Interviewer: The target is a DUF6471 domain-containing protein from Erythrobacteraceae: MANDEKVWEALAKNTLRAAMMQRGVSYAVLAERLEEIGVRDNEVNLRNKVARGRFTAVFLMQCLKALDAEWIHIPGSLDEATGKQGAQHLAKKSRTPD

The starting antibody Fv, numbered sequentially along each chain, is: VH: EVKLEESGGGLVQPGGSMKLSCVASGFSVFFGINNWVRQSPEKGLDWVAEIAQQGDNLVTHYAESVKGRFTISRDDSKNSVYLQMNNLRPEDTGIYYCTPMYKFIIYWGQGTLVTVSA VL: DVVMTQTPLSLPVSLGDQASISCRSSQSLLREDGPERLHWFLQKPGQSPKLLIYKVSNRASGVPERFSGSGSGTDFTLKISRVEAEDLGVYFCSQTLGYELTFGGGTKLEIK

Co-folded model of the target and the binder:
């Protein structure tokens, strides 16, 4: 139960982190872009919220909109999601969007 | 076209209360950083308060001169922003504008006059 | 607390003249992803303020090309290349670096 939650939290964290990295967007810049679409936040709060991997779907959508992301990549394995090769169990293979 | 209509201003005695309303059309207050700004000859343009989205919650901020006396709120179903003003003082006199911001475009209503005088 | 200082307070001009208005902030208005959070508004007589220029140099919808903004850091300028009668009013600069908006004291453009 607890291990399953940490694995899913890591997947959520790394999915959003990857979208930011792919676009060269720091937490400071993300906060500015969120402000442009009417959402207040700050670098420290964003970093902490993303790091926990327990953010809401609403928050995720706000961040993706601020990134101008039409698509996101969901890592295909827990090793990819966590940056380790040891999470080969339980990982649901992600579907790559077109 | 974005349109904003402020209402609820008038004459009130010091220590009194008043509630201002701003009804928006052509724009959803849900997506704005919604502000009240006031204008007086003595102080010019003077920011009062904001209400905005933060995650799935609302966050508010107030000018120091109105903290504890004023409360900003919004009603998404009526596409409206409100300013409850309590313990009013003569220095609160001015024209109050609803000024939502979206993508750095700052919109202004026509304003509503608040006069605090004995 | 970001203080905005405008000069001049009053600017008399003839129609067709170029006009230049200065705005200075007490601290840099740049965030990590520029441009600076500096905006200009025009309040015509008897009307509410209206956005003229946002983020230093971007004209709001419907604003004529004779209006231009420039500057960086703490020093900003609004220019009107050829003043027309409809440009009469008070010009304000404002900053949105954080959640608190602060405004310059205004510059009254007077035609004559």

How does it sit?

Designer: All structures and binding effects here are computed predictions, not laboratory measurements. The heavy chain grips the target loop from Gly38 to Arg40, with heavy Glu50 forming a salt bridge to Arg40. Light CDR-L1 meets the preceding helix around target Glu32 and Glu35.

Interviewer: What would you expect heavy Gln54→Asn to do to binding?

Designer: Probably strengthen it. In CDR-H2, glutamine only grazes the target loop, while asparagine hydrogen-bonds to the Arg40 backbone and to Asp41 and Lys49. The shorter side chain seems to put its amide within reach of these partners. Heavy Tyr102 loses its packing on target Ile37, but Asn54 enters the parent sequence.

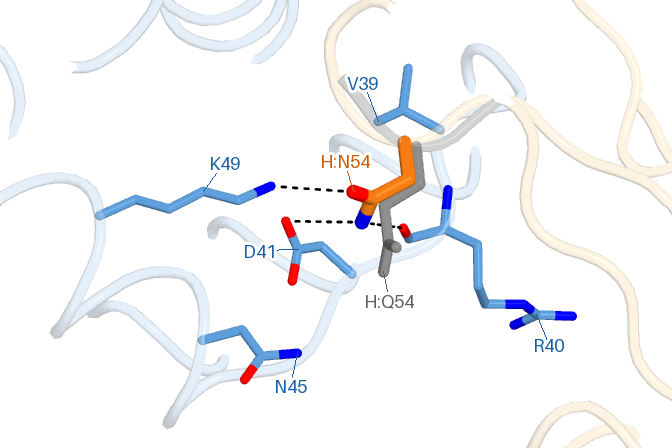
Heavy Gln54→Asn, with the old side chain gray, the new one orange, and target Arg40, Asp41, Lys49 and neighbours blue. These views use one predicted model apiece and draw its polar contacts as dashes; only those that persist from model to model count as bonds in the text.

Interviewer: Should light Tyr99→Trp bind worse than the parent sequence?

Designer: No, it is predicted to bind about the same. Either ring at this CDR-L3 position merely brushes target Arg40, so the extra bulk finds no use. Tyrosine stays.

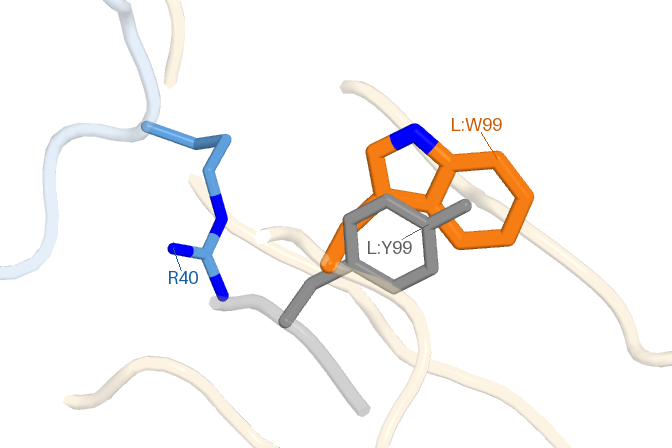
Light Tyr99→Trp beside target Arg40.

Interviewer: If I introduce heavy Phe31→Arg with light Tyr99→Arg, does binding go down?

Designer: No, it holds steady in the prediction. Heavy position 31, in CDR-H1, bonds to target Gly38 backbone to backbone, which arginine does too. Light Arg99 remains marginal to target Arg40. CDR-L1 loses some packing and a salt bridge, and neither edit is kept.

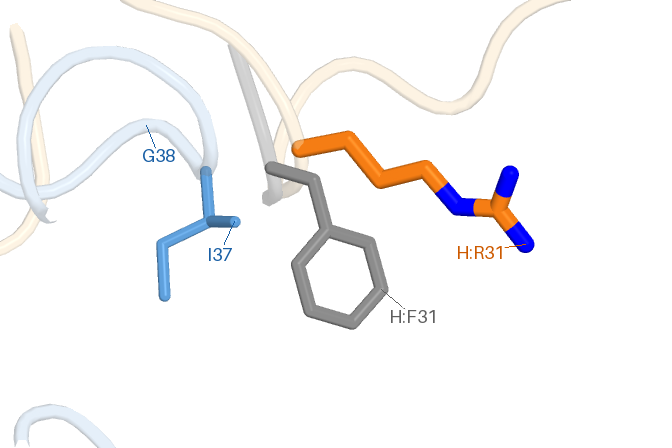
Heavy Phe31→Arg near target Ile37 and Gly38.

Interviewer: Does light Arg31→Glu undermine what the parent sequence does well?

Designer: No, its modelled binding keeps pace. Salt bridges to target Glu32 and Glu35 give way to a like charge near Glu32. That looks unfavorable, and the contacts don't explain the tolerance. Arginine stays.

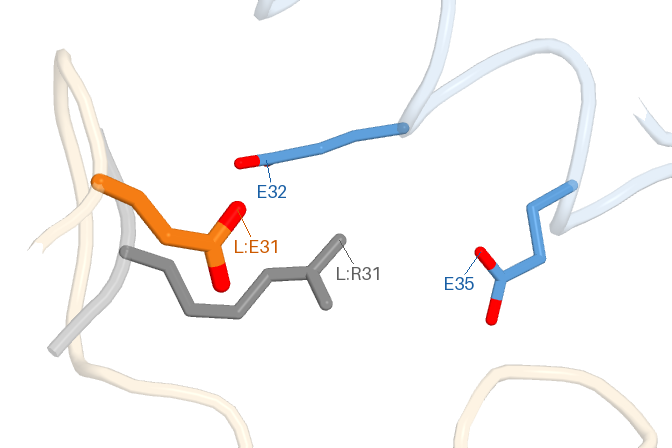
Light Arg31→Glu near target Glu32 and Glu35.

Interviewer: Is heavy Met101→Lys with light Tyr99→Met likely to gain or lose affinity?

Designer: It is predicted to gain. Heavy Met101, in CDR-H3, has no stable contact, whereas lysine packs against target Glu35 and forms a salt bridge with it, despite lying near the positive Arg40. Light Met99 rests against Arg40, while CDR-L1 gives up some contacts. The new charge pair is a plausible cause, but neither edit is isolated. Both are carried forward.

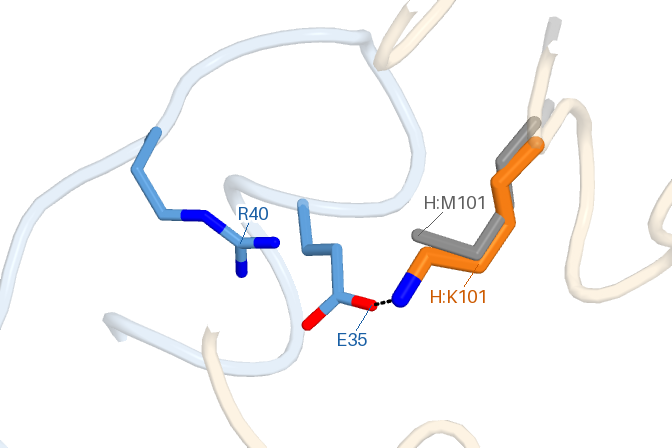
Heavy Met101→Lys with target Glu35 and Arg40.

Interviewer: What should heavy Phe31→Ile with heavy Asp56→Glu do to binding?

Designer: Probably nothing. Ile31 loses phenylalanine's packing on target Ile37 and the backbone bond to Gly38. In CDR-H2, the longer Glu56 trades contact with target Val58 for packing and a hydrogen bond at Thr56. Gains and losses may cancel, and the parent sequence is unchanged.

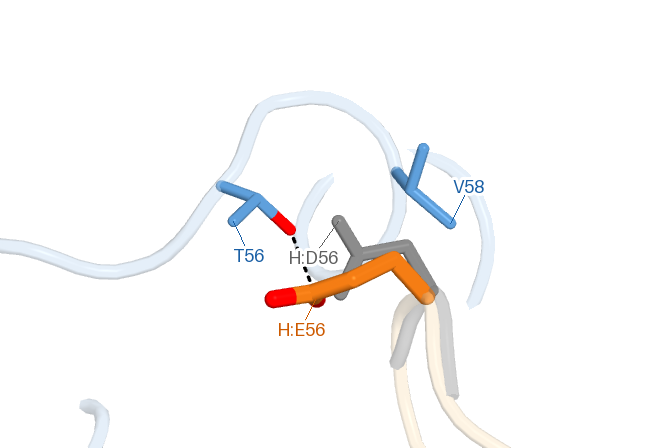
Heavy Asp56→Glu near target Thr56 and Val58.

Interviewer: Should heavy Ile33→Thr with heavy Gly55→Asn bind worse?

Designer: Yes, the prediction is far worse. Ile33, in CDR-H1, lies against target Glu35, Gly38 and Arg40, and the smaller, polar threonine hardly makes contact. Asn55, in CDR-H2, loses glycine's backbone hydrogen bond to target Gln62, and the binder shifts position. This step alone cannot divide the blame, and both edits are dropped.

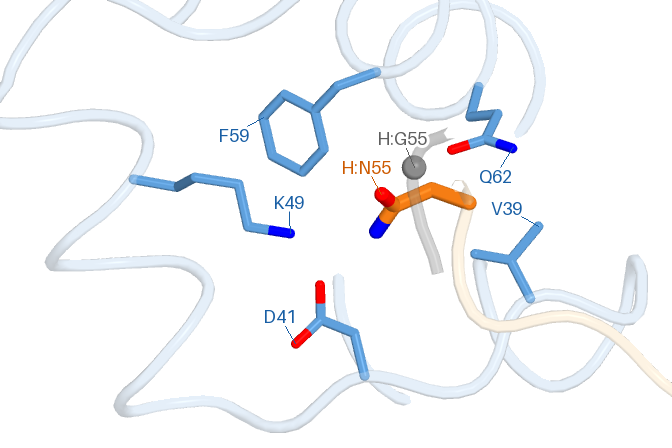
Heavy Gly55→Asn among target Val39, Asp41, Lys49, Phe59 and Gln62.

Interviewer: If I introduce heavy Phe31→Leu, does binding drop?

Designer: No, predicted binding holds. Leucine gives up the packing on target Ile37 but preserves the backbone bond to Gly38. Heavy Gln53 loses contacts while light Arg37 gains some. The ring appears dispensable, though the parent sequence retains it.

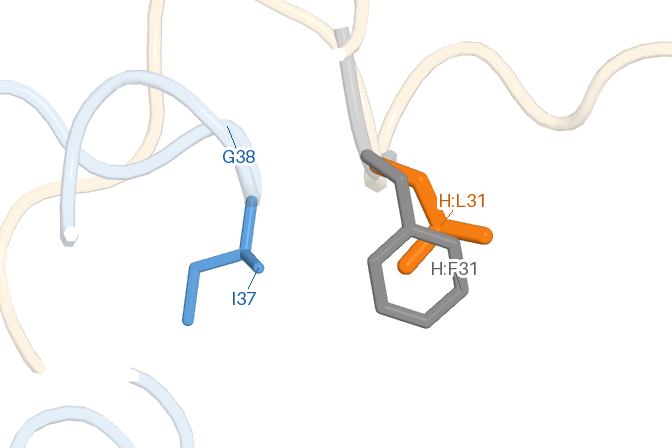
Heavy Phe31→Leu beside target Ile37 and Gly38.

Interviewer: Does heavy Glu50→Gln with heavy Gln53→Glu undermine binding?

Designer: Yes, severely in the prediction, with no reliable bound arrangement emerging. In the parent sequence, Glu50 pairs with target Arg40, while Gln53 hydrogen-bonds along the backbone from Ile37 to Arg40 and to Gln62. The edits remove the charge facing Arg40 and replace a hydrogen-donating amide with an acid. Either could be responsible, and neither is kept.

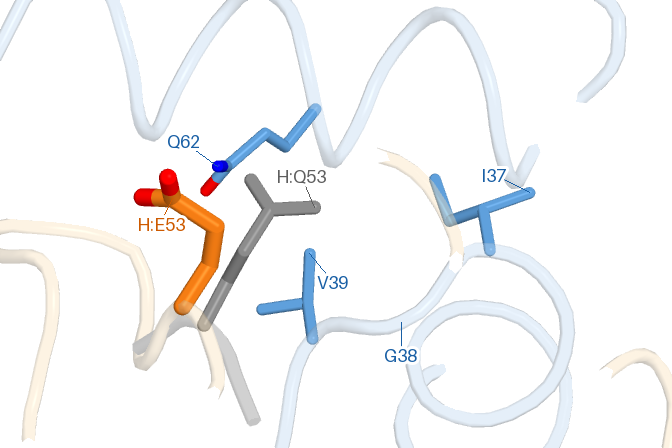
Heavy Gln53→Glu with target Ile37, Gly38, Val39 and Gln62.

Interviewer: Is heavy Ile33→Thr alone likely to gain or lose affinity?

Designer: It is expected to lose. Threonine still meets target Gly38 but no longer covers Glu35 or Arg40, and neighbouring backbone bonds rearrange. Isoleucine's larger nonpolar surface probably suits the hydrocarbon stems of those charged residues, so it stays. The loss is smaller than with Gly55→Asn added, suggesting that edit also costs something.

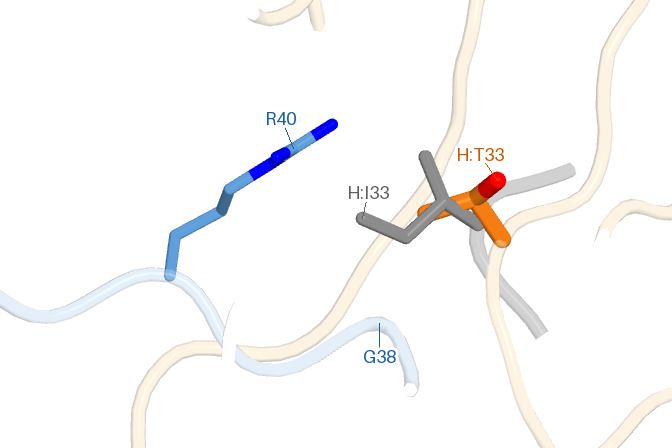
Heavy Ile33→Thr near target Gly38 and Arg40, with the old binder laid onto the new pose.

Interviewer: What would you expect from heavy Gly55→Pro?

Designer: Much weaker predicted binding. Proline packs against target Phe59, but the backbone bond to Gln62 disappears, along with heavy Asn54's bonds to Arg40, Asp41 and Lys49. Proline has no backbone NH and restricts the chain's shape, so it probably distorts the turn that positions Asn54. Glycine stays.

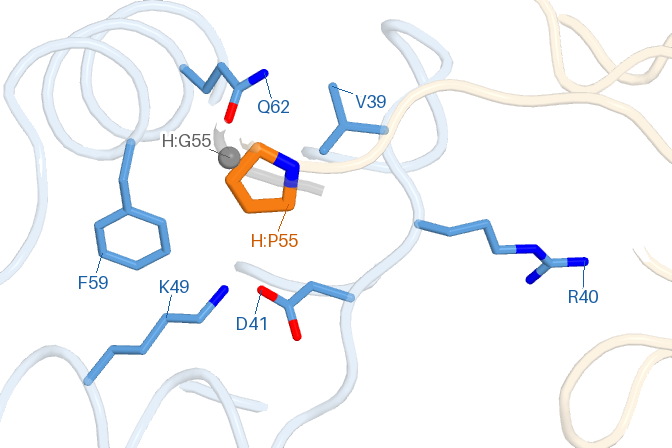
Heavy Gly55→Pro with target Arg40, Asp41, Lys49, Phe59 and Gln62.

Interviewer: Should heavy Gly32→Ala bind worse than the parent sequence?

Designer: No, it is predicted to bind better, and it is carried forward. Both residues only skim target Gly38, so the contacts don't explain the gain. Alanine may steady CDR-H1 by limiting backbone freedom.

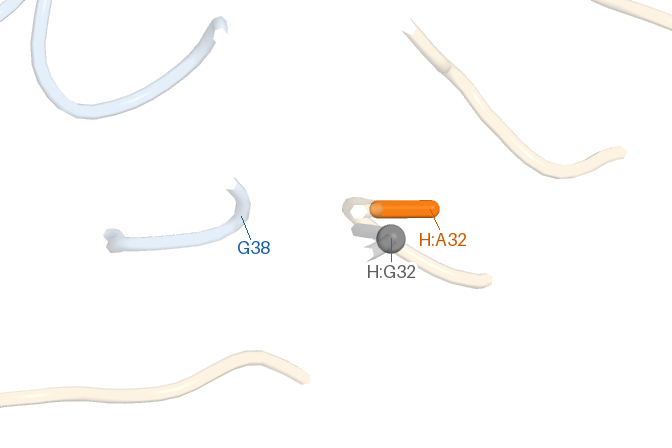
Heavy Gly32→Ala beside target Gly38.

Interviewer: If I introduce heavy Asp56→Glu by itself, does binding go down?

Designer: No, it holds steady in the model. Glutamate keeps the contact with target Val58 and adds a hydrogen bond to Thr56. That bond may be worth little more than the bonds to water it replaces. The edit is left out.

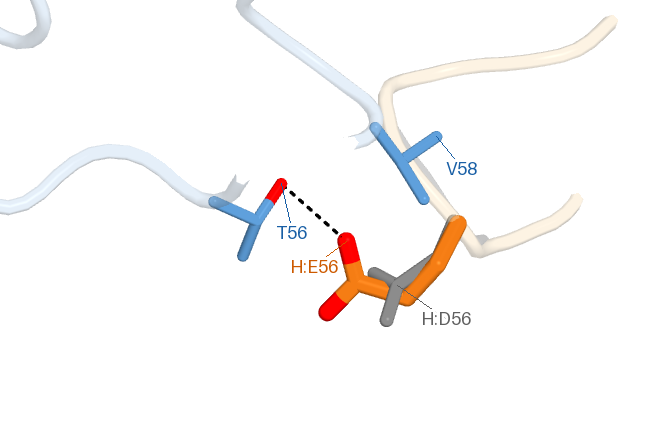
Heavy Asp56→Glu with target Thr56 and Val58.

Interviewer: Does heavy Gly55→Asn with light Arg31→Ser undermine the parent sequence?

Designer: Yes, predicted binding falls. Heavy Asn55 keeps the backbone bond to target Gln62 this time, but heavy Asn54 loses its bond to Lys49. Light Ser31 gives up arginine's packing and salt bridge at target Glu32. Since light position 31 tolerates glutamate, I suspect the glycine replacement, without proof. Both edits are dropped.

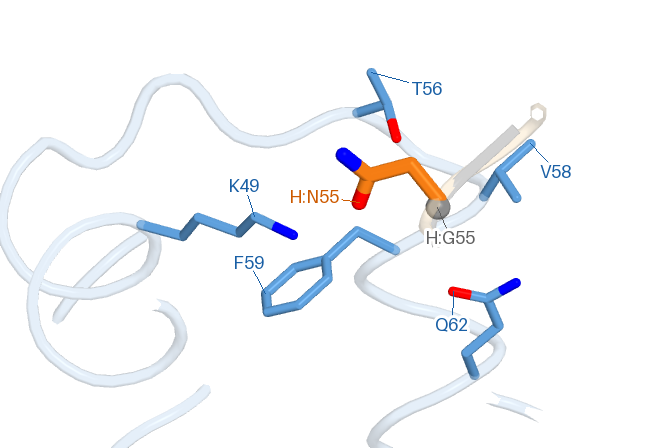
Heavy Gly55→Asn near target Lys49, Thr56, Val58, Phe59 and Gln62.

Interviewer: Is heavy Phe30→Val with heavy Asp56→Pro likely to gain or lose affinity?

Designer: A gain is predicted. Position 30, in CDR-H1, stays at the fringe of target Ile37 and Gly38. Pro56 packs against both Thr56 and Val58, where aspartate meets only Val58, although heavy Gln53 loses its bond to Gln62. A rigid, nonpolar ring may suit that patch, but the edits arrive together and share the credit. Both join the parent sequence.

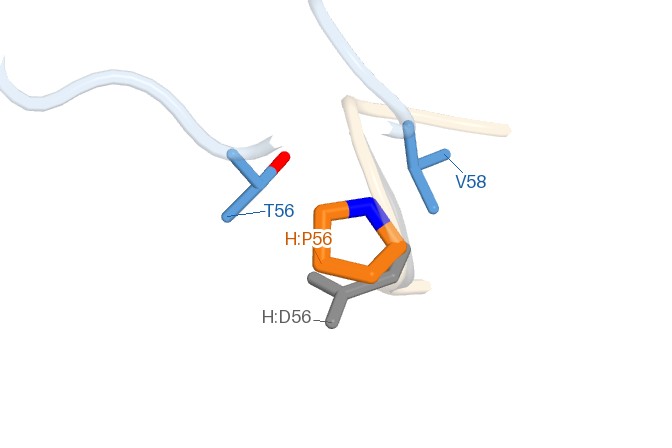
Heavy Asp56→Pro with target Thr56 and Val58.

Interviewer: What should light Met99→Val do to binding?

Designer: Probably nothing. Valine packs against target Arg40, which methionine now scarcely reaches, but light Gly98 loses its backbone hydrogen bond to that residue. The exchange seems even, so methionine stays.

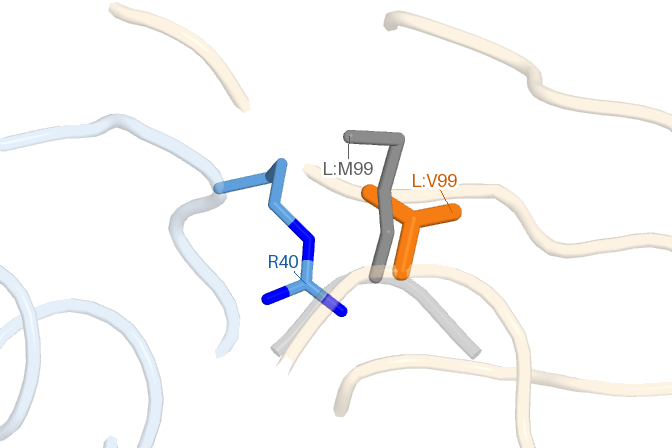
Light Met99→Val beside target Arg40.

Interviewer: Which design is best overall?

Designer: The one carrying heavy Phe30→Val, Gly32→Ala, Gln54→Asn, Asp56→Pro and Met101→Lys, with light Tyr99→Met. It is predicted to bind far better than the start, with a confidently modelled interface.

Its sequence is: VH: EVKLEESGGGLVQPGGSMKLSCVASGFSVVFAINNWVRQSPEKGLDWVAEIAQNGPNLVTHYAESVKGRFTISRDDSKNSVYLQMNNLRPEDTGIYYCTPKYKFIIYWGQGTLVTVSA VL: DVVMTQTPLSLPVSLGDQASISCRSSQSLLREDGPERLHWFLQKPGQSPKLLIYKVSNRASGVPERFSGSGSGTDFTLKISRVEAEDLGVYFCSQTLGMELTFGGGTKLEIK

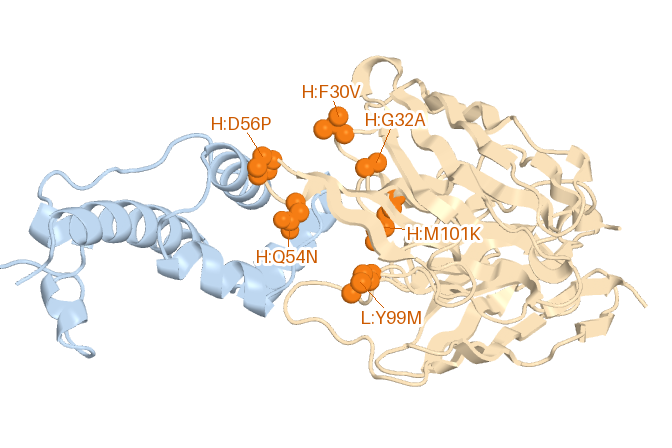
The whole final complex, with the target pale blue, the binder pale orange and side chains that differ from the start as orange spheres.

Interviewer: What does this target want from a binder?

Designer: The predictions favor a close heavy-chain fit along the target loop from Gly38 to Asp41. That means nonpolar isoleucine at heavy 33, a short amide at 54 reaching target Arg40, Asp41 and Lys49, and glycine at 55. They also favor keeping heavy Glu50 opposite Arg40 and Gln53 along the loop, though these are only changed together.

Alanine is preferred to glycine at heavy 32. Heavy Lys101 facing target Glu35 and heavy Pro56 against Thr56 and Val58 are favored too, each alongside a companion edit. Heavy 31, light 31 and light 99 appear more forgiving.

The changes to avoid are a smaller, polar residue at heavy 33, proline and probably asparagine at heavy 55, and exchanging the acid and amide at heavy 50 and 53.